Antibody mutations against a site-specific DNA methylase

Target, a site-specific DNA methylase from Actinomycetota (possibly a single domain): MAKGPRISLTERNNSMTAPRFLTLSDVAEELQVSLSQVRALVRSGELPAIQIGGRNQWRIERSRFEEYITERHEQTLEAIASGKLTAKAKAE

Starting antibody Fv: VH: EVQLVQSGAEVKEPGSSVKVSCKASGGFFNHRLISWVRQAPGQGLEWMGVILPVRGKTNYAQKFQGRVTITADESTTTVYMELSSLRSDDTALYYCARDGLVFFLDNSINYGFDPWGQGTLVTVSS VL: AIRMTQSPSSLSASVGDRVTITCRASQSVGSLLNWYQQKPGKAPKVLIYGASNLQSGVPSRFSGSGSGTDFTLTISRLQPEDFATYYCQQSRGFPLSFGGGTKVEIK

In silico complex, binder last:
Amino acid sequence: MAKGPRISLTERNNSMTAPRFLTLSDVAEELQVSLSQVRALVRSGELPAIQIGGRNQWRIERSRFEEYITERHEQTLEAIASGKLTAKAKAE
Amino acid sequence: EVQLVQSGAEVKEPGSSVKVSCKASGGFFNHRLISWVRQAPGQGLEWMGVILPVRGKTNYAQKFQGRVTITADESTTTVYMELSSLRSDDTALYYCARDGLVFFLDNSINYGFDPWGQGTLVTVSS
Amino acid sequence: AIRMTQSPSSLSASVGDRVTITCRASQSVGSLLNWYQQKPGKAPKVLIYGASNLQSGVPSRFSGSGSGTDFTLTISRLQPEDFATYYCQQSRGFPLSFGGGTKVEIK
């Protein structure tokens, strides 16, 4: 058999070889929030990101994104268990 | 586009159970909360409970505690609500909805329930 | 649990009227209050989130105000498509809770 494997972008996202770096649009789609909301997380420093070329070209390393997700899941589980949803303190 | 599609209408006998499915499309399943809300004929909205599907953690309104079970199946991106010991005043339209709580944002904003499923009518015969 | 009391339960109004609906929480919810519109046979839809933020695609004649325990939804110039039932909903804590609804009918 002469053909090697072919992986589409959709299949890669559904397989074990997800992209190492995500764009802001990738994050917005995965979290199901707006692009402007993702930009706010990046500007505040809550979501660690690398600026490429200094022209609003942002990349988020998948490992940092997964750590962020894990932290937020723990906060969510705590809110579900206690029934107390935390009013957010403004970031300084 | 994100959608929630629910199972069809059901007619049930008193004392039985019903299990309503809510299938999510669009890839949000693991990171967002799903709530269940019901509406009896001519009445208002009543929150029943919530699940974080990826972790299976739930919180139920006291009124339904002991009778409601919300579960999730990650492999099919489907959430289920089961209500047991049915009685005639459980006749209602049952909605699933993506909960507006988003802890991933820097100010814990709740954006309201969006989207909603189309609703599942459960009729408990008298 | 946080009880939400909505008033009036119904009102009659004409196209072009200014309509005001109020919602009171039994304890402070800060700004964690949402408003929904529901038409017969349809699921509710979000109009206002966080007390005063207009959802995308919602006409600017809708506005929300208040914080703490007292909240107001205002429709500045009622249109024919605005005849519906409106619900407030607190999102400060589980169990989440809705107001009893306000039915806006044509006069």

The site spans the target's Glu30 to Glu46 region, a helix running from Tyr68 to Ala81, and the loop that follows. Antibody residues are marked VH or VL and numbered sequentially along each chain; unmarked residues are the target's. All structures and outcomes here come from a prediction model, with no binding measured. Each candidate is built from and compared with the incumbent, the best design so far.

1. What happens with phenylalanine in place of VH His31 and isoleucine in place of VH Phe104? Prediction: the candidate is less likely to bind, by the model. In the incumbent, the histidine hydrogen-bonds to Glu30, which phenylalanine's side chain cannot do, and VH Phe104 nestles among Leu31, Tyr68, Ile69 and Arg72. The candidate's placement is uncertain, so its contacts cannot be read.

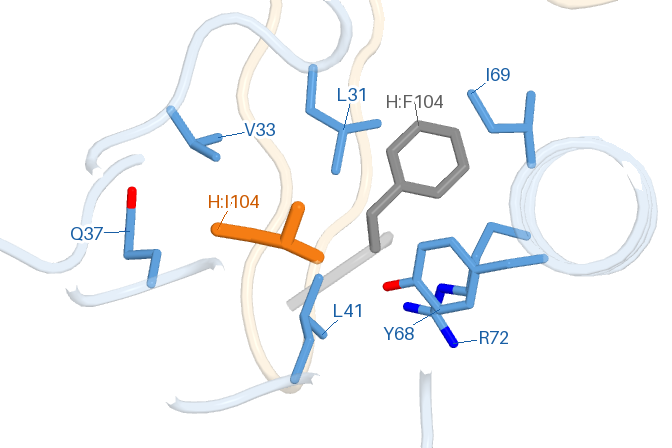
Isoleucine (orange) in place of VH Phe104 (gray), with target residues (blue) including Leu31, Tyr68 and Ile69. Dashes in these pictures mark polar contacts in a single prediction; the description keeps to bonds found in a majority of the models.

2. How about phenylalanine in place of VH Lys57, again with isoleucine in place of VH Phe104? Prediction: the pair greatly destabilizes the modelled complex. The lysine lies along Leu77, Ile80 and Ala81, where a rigid ring may fit less well than a flexible chain. Without a reliable structure, neither mutation can be singled out.

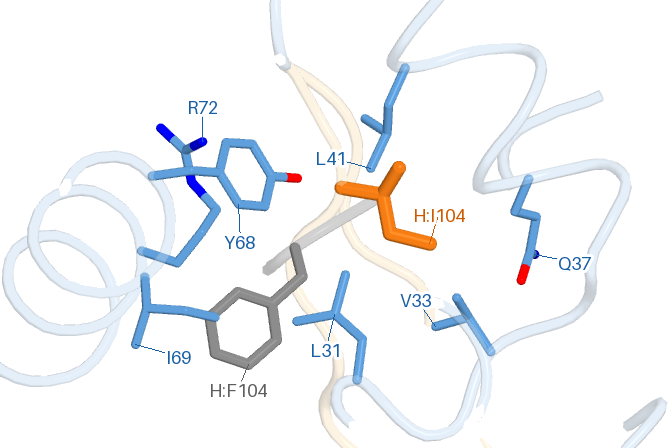
Isoleucine in place of VH Phe104, near Leu31, Ile69 and Arg72.

3. What follows from tyrosine in place of VH Gly26 and threonine in place of VH Phe104? Prediction: binding is expected to weaken. The glycine only grazes Gln32. Small, polar threonine may cover the greasy Leu31 and Ile69 patch poorly, but the model settles on no arrangement that could confirm this.

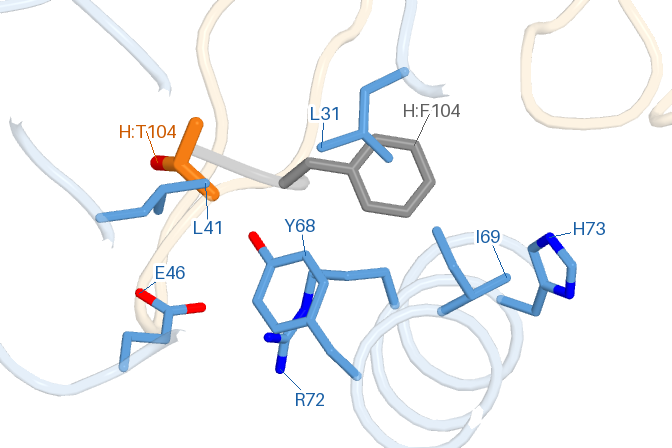
Threonine in place of VH Phe104, with Leu31, Tyr68 and Ile69.

4. What about isoleucine in place of VH Phe104 and aspartate in place of VL Gly93? Prediction: this candidate comes out far ahead and becomes the incumbent. The isoleucine keeps Leu31, Ile69, Arg72 and the backbone hydrogen bond to Tyr68. Where glycine merely brushed Gly83 and Leu85, aspartate forms a salt bridge with Lys84. Since the same isoleucine appears in two losing candidates, the bridge is the likelier source of the gain, though it is not tested alone.

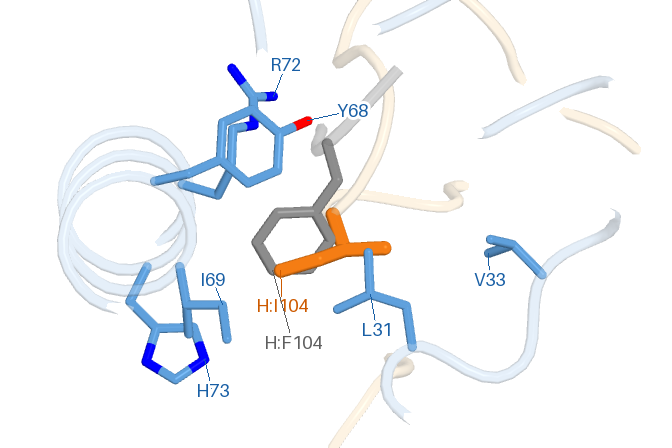
Isoleucine in place of VH Phe104, beside Leu31, Ile69 and Arg72.

5. How does the design fare with tryptophan in place of both VH Gly27 and VH Ile104? Prediction: it is expected to bind more weakly. The first tryptophan rests against Gln32, which glycine hardly reached. The second keeps the isoleucine's contacts and adds packing against Tyr68. These added contacts do not explain the loss.

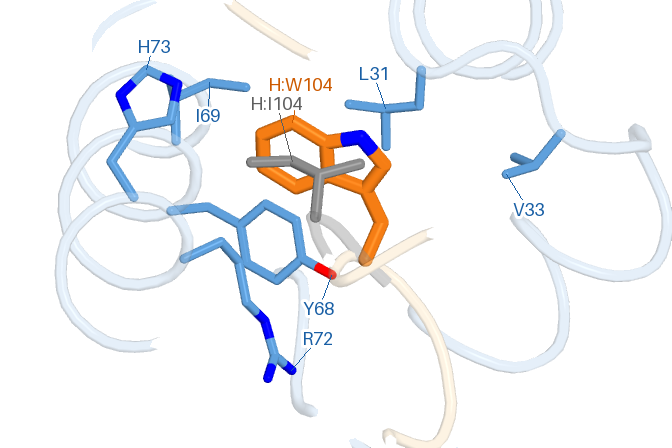
Tryptophan in place of VH Ile104, with Leu31, Tyr68 and Ile69.

6. What is the effect of asparagine in place of VH His31 and leucine in place of VL Asp93? Prediction: computed binding diminishes sharply. The incumbent's histidine touches Leu31 and hydrogen-bonds to the Glu30 backbone. No dependable structure emerges, but uncharged leucine cannot form the Lys84 salt bridge, a plausible part of the cost.

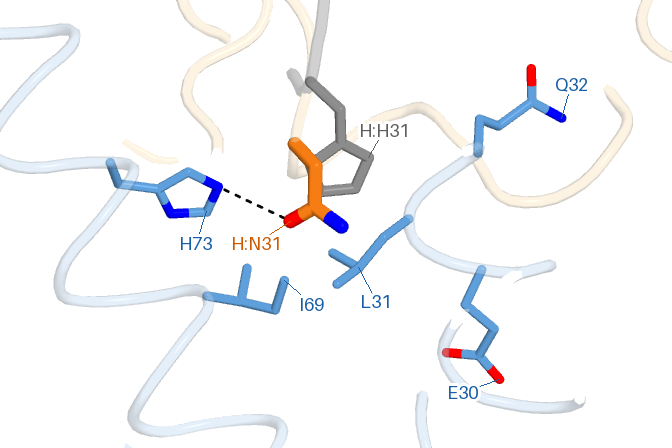
Asparagine in place of VH His31, near Glu30, Leu31 and Gln32.

7. What do histidine in place of VH Arg55 and valine in place of VH Asn59 do? Prediction: the model finds binding much less likely. Arginine pairs with Glu74 and leans on Leu77, while asparagine hydrogen-bonds to the Ile80 backbone. Histidine is shorter and mostly neutral, and valine's side chain is nonpolar, so both polar links may be lost. The new pose is too uncertain to tell.

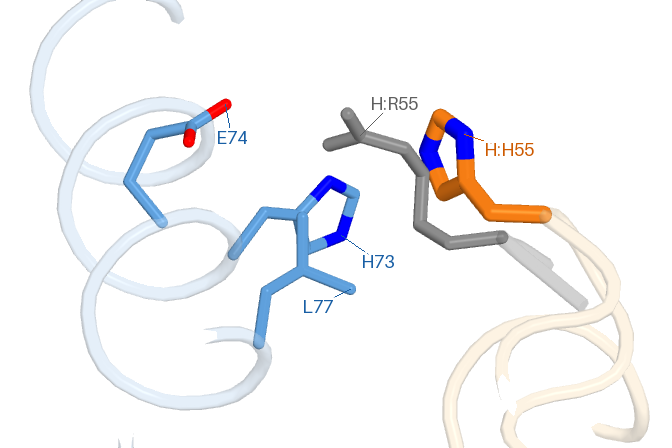
Histidine in place of VH Arg55, laid onto the earlier design's pose, with His73, Glu74 and Leu77.

8. What comes of alanine in place of VH Gly27 and phenylalanine in place of VH Leu105? Prediction: the candidate falls behind. Alanine, like glycine, just skims Gln32. The leucine sits against Val33, Gln37 and Leu41, whereas phenylalanine meets Glu46 and makes a backbone hydrogen bond to Gln75. The antibody shifts and VH Ile104 loses Leu31, suggesting that the ring does not suit the leucine's niche.

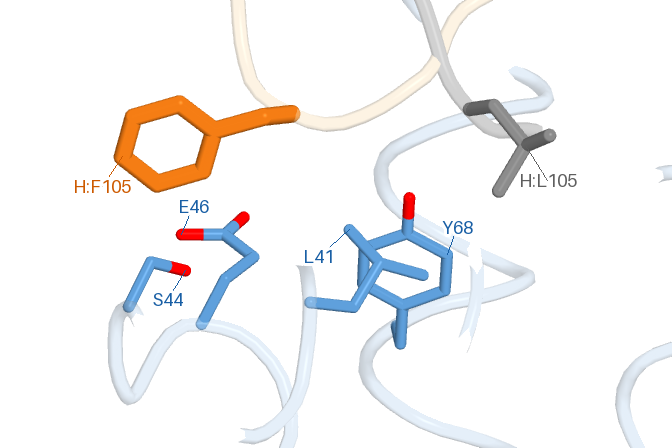
Phenylalanine in place of VH Leu105, with the old binder laid onto the new pose, near Leu41 and Glu46.

9. What about tyrosine in place of both VH Leu52 and VL Gly30? Prediction: the pair is expected to destabilize the complex severely. The VH tyrosine retains Leu77 and Ile80, adds Thr76 and hydrogen-bonds to His73. The VL tyrosine reaches Ala91, where glycine had no lasting contact. However, the pose moves and VH Ile104 loses Ile69 and Arg72, so the new contacts may come at the expense of central ones.

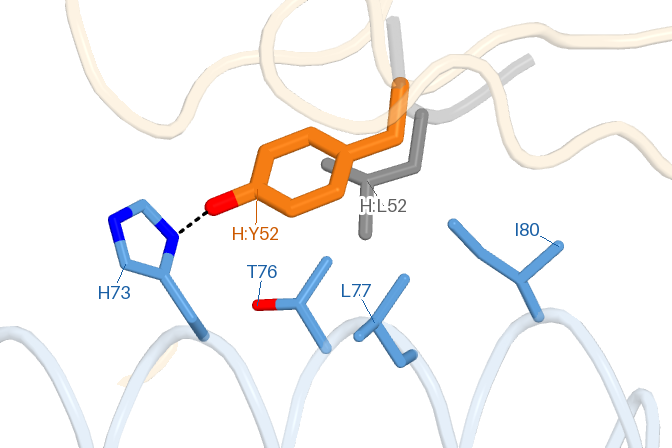
Tyrosine in place of VH Leu52, with His73, Thr76, Leu77 and Ile80.

10. What happens with methionine in place of both VH Leu33 and VH Leu101? Prediction: much weaker binding is expected. The leucines only graze the target, the first at Thr76 and Ile80, the second at Leu85. The longer methionines press against Ile80 and Leu85 respectively, and the antibody shifts. The contacts alone do not account for the drop.

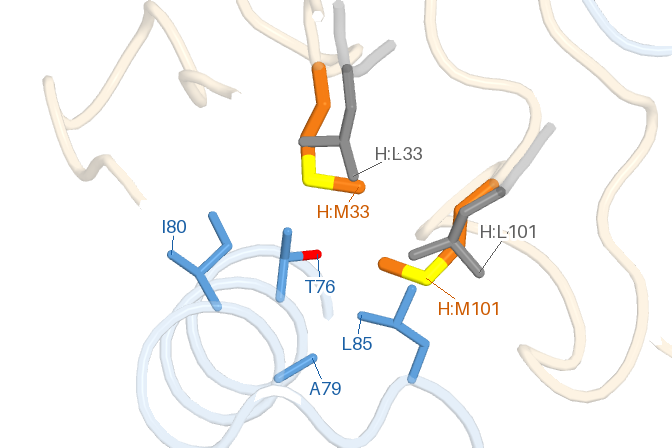
Methionines in place of VH Leu33 and VH Leu101, near Thr76, Ile80 and Leu85.

11. How do phenylalanine in place of VH His31 and aspartate in place of VL Ser91 perform? Prediction: they diminish modelled binding. Phenylalanine gives up the hydrogen bond to the Glu30 backbone and makes only glancing contacts. The aspartate, like serine, scarcely reaches Leu85 and finds no positive partner on the target. VH Asp106 also ends up near Glu46, a possible repulsion.

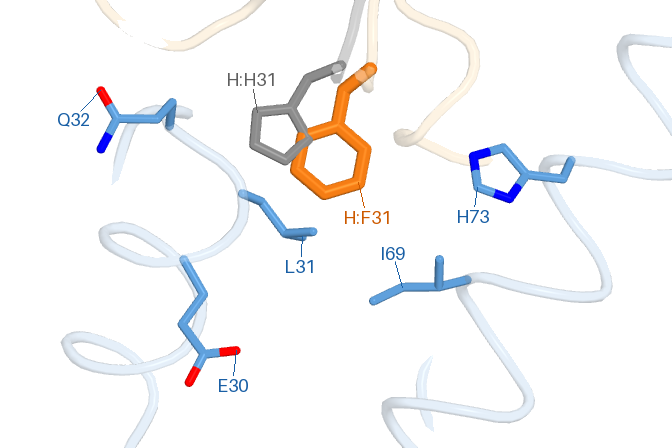
Phenylalanine in place of VH His31, with Glu30, Leu31, Ile69 and His73.

12. What results from glutamate in place of VH Arg55 and leucine in place of VH Phe103? Prediction: the candidate comes out far behind. Glutamate still touches Leu77 but loses the Glu74 salt bridge. Leucine keeps Thr76 while dropping His73 and the backbone hydrogen bond to Arg72. Together with candidate 7, this suggests that Glu74 favors a positive partner.

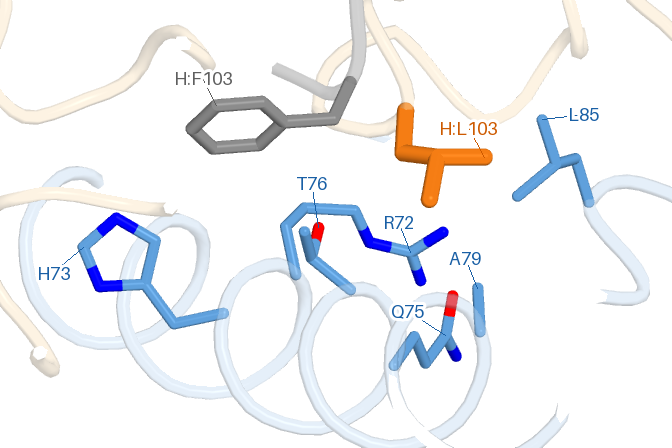
Leucine in place of VH Phe103, beside Arg72, His73 and Thr76.

13. What about isoleucine in place of VH Phe103 and arginine in place of VH Asp106? Prediction: tighter binding is expected, and this candidate becomes the incumbent. Isoleucine loses His73 but preserves the Thr76 contact and the backbone bond to Arg72. Where aspartate only brushed Arg72, arginine forms salt bridges with Glu46 and Glu71. These probably outweigh its closeness to the like-charged Arg72, although the two mutations are not separated.

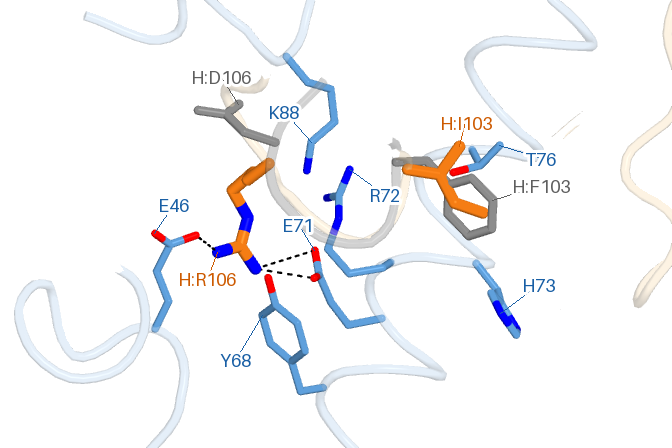
Arginine in place of VH Asp106 and isoleucine in place of VH Phe103, with Glu46, Glu71, Arg72 and Thr76.

14. What follows from isoleucine in place of VH Leu52 and valine in place of VH Ile103? Prediction: the modelled complex is strongly destabilized. VH residue 52 trades Thr76 for His73, Glu74 and Leu77, while valine keeps its predecessor's contacts and adds a backbone hydrogen bond to Thr76. The pose shifts, VH His31 loses its bond to Glu30, and VH Leu105 leaves Val33. As in candidate 9, leucine's shape may matter for seating the antibody.

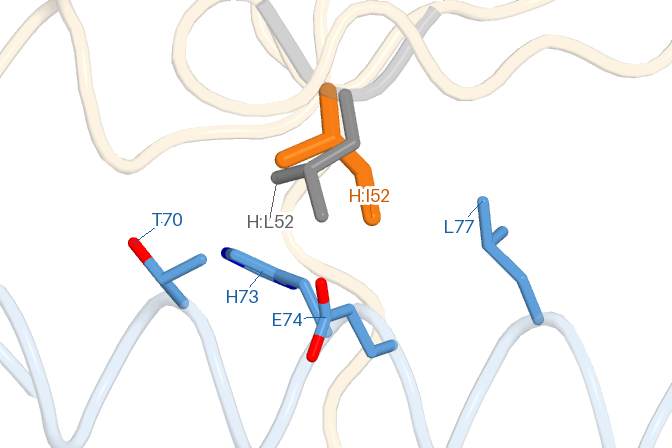
Isoleucine in place of VH Leu52, with the old binder laid onto the new pose, near His73, Glu74 and Leu77.

15. What do serine in place of VH Gly26 and leucine in place of VL Phe94 do? Prediction: they boost computed binding, and the candidate takes over as incumbent. Serine makes no persistent contact, where glycine grazed Gln32. Leucine keeps Leu85 and the backbone hydrogen bond with Gly83 but releases Ile80, which VH Leu33 now covers. VH Asn30 gains Gln32, and VH His31 swaps Glu30 and Leu31 for a hydrogen bond to His73. The contacts do not reveal which mutation helps.

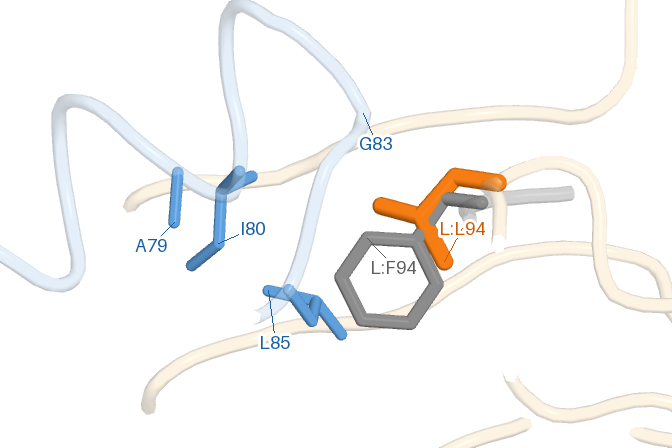
Leucine in place of VL Phe94, with Ile80, Gly83 and Leu85.

The best design overall is candidate 15: VH: EVQLVQSGAEVKEPGSSVKVSCKASSGFFNHRLISWVRQAPGQGLEWMGVILPVRGKTNYAQKFQGRVTITADESTTTVYMELSSLRSDDTALYYCARDGLVIILRNSINYGFDPWGQGTLVTVSS VL: AIRMTQSPSSLSASVGDRVTITCRASQSVGSLLNWYQQKPGKAPKVLIYGASNLQSGVPSRFSGSGSGTDFTLTISRLQPEDFATYYCQQSRDLPLSFGGGTKVEIK

It carries VH Ser26, Ile103, Ile104 and Arg106 with VL Asp93 and Leu94. Its interface is confidently modelled, and it is predicted to bind much more tightly than the starting antibody.

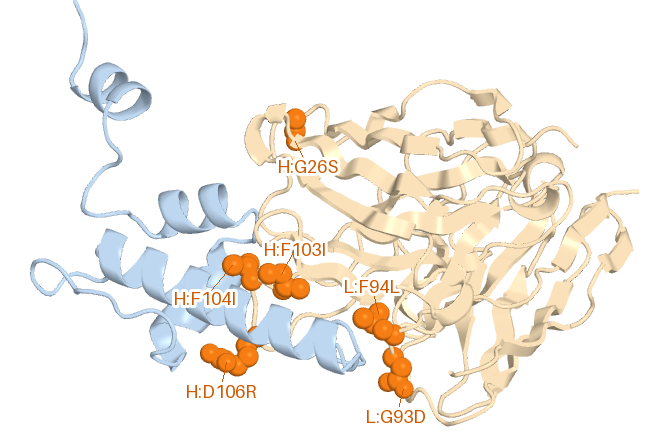
The final complex, target pale blue and antibody pale orange, with side chains that differ from the start as orange spheres.

Although mutations were only tested in pairs, the predictions favor an aliphatic core ringed by matched charges. VH Ile104 covers Leu31 and Ile69, VH Leu105 meets Val33 and Leu41, VH Ile103 and Leu52 rest on Thr76, and VL Leu94 touches Leu85. Backbone hydrogen bonds hold Tyr68, Arg72 and Gly83. Around this core, the favored partners are arginine at VH 55 for Glu74, arginine at VH 106 for Glu46 and Glu71, and aspartate at VL 93 for Lys84. The model also favors keeping VH His31 and Asn59 as hydrogen bonders, and VH Lys57 along the helix.

The predictions argue against breaking those charge pairs, replacing VH Leu52, or adding bulk merely to gain contacts. Every candidate that introduces an aromatic ring comes out behind, as does every candidate in which the antibody is seen to shift its pose.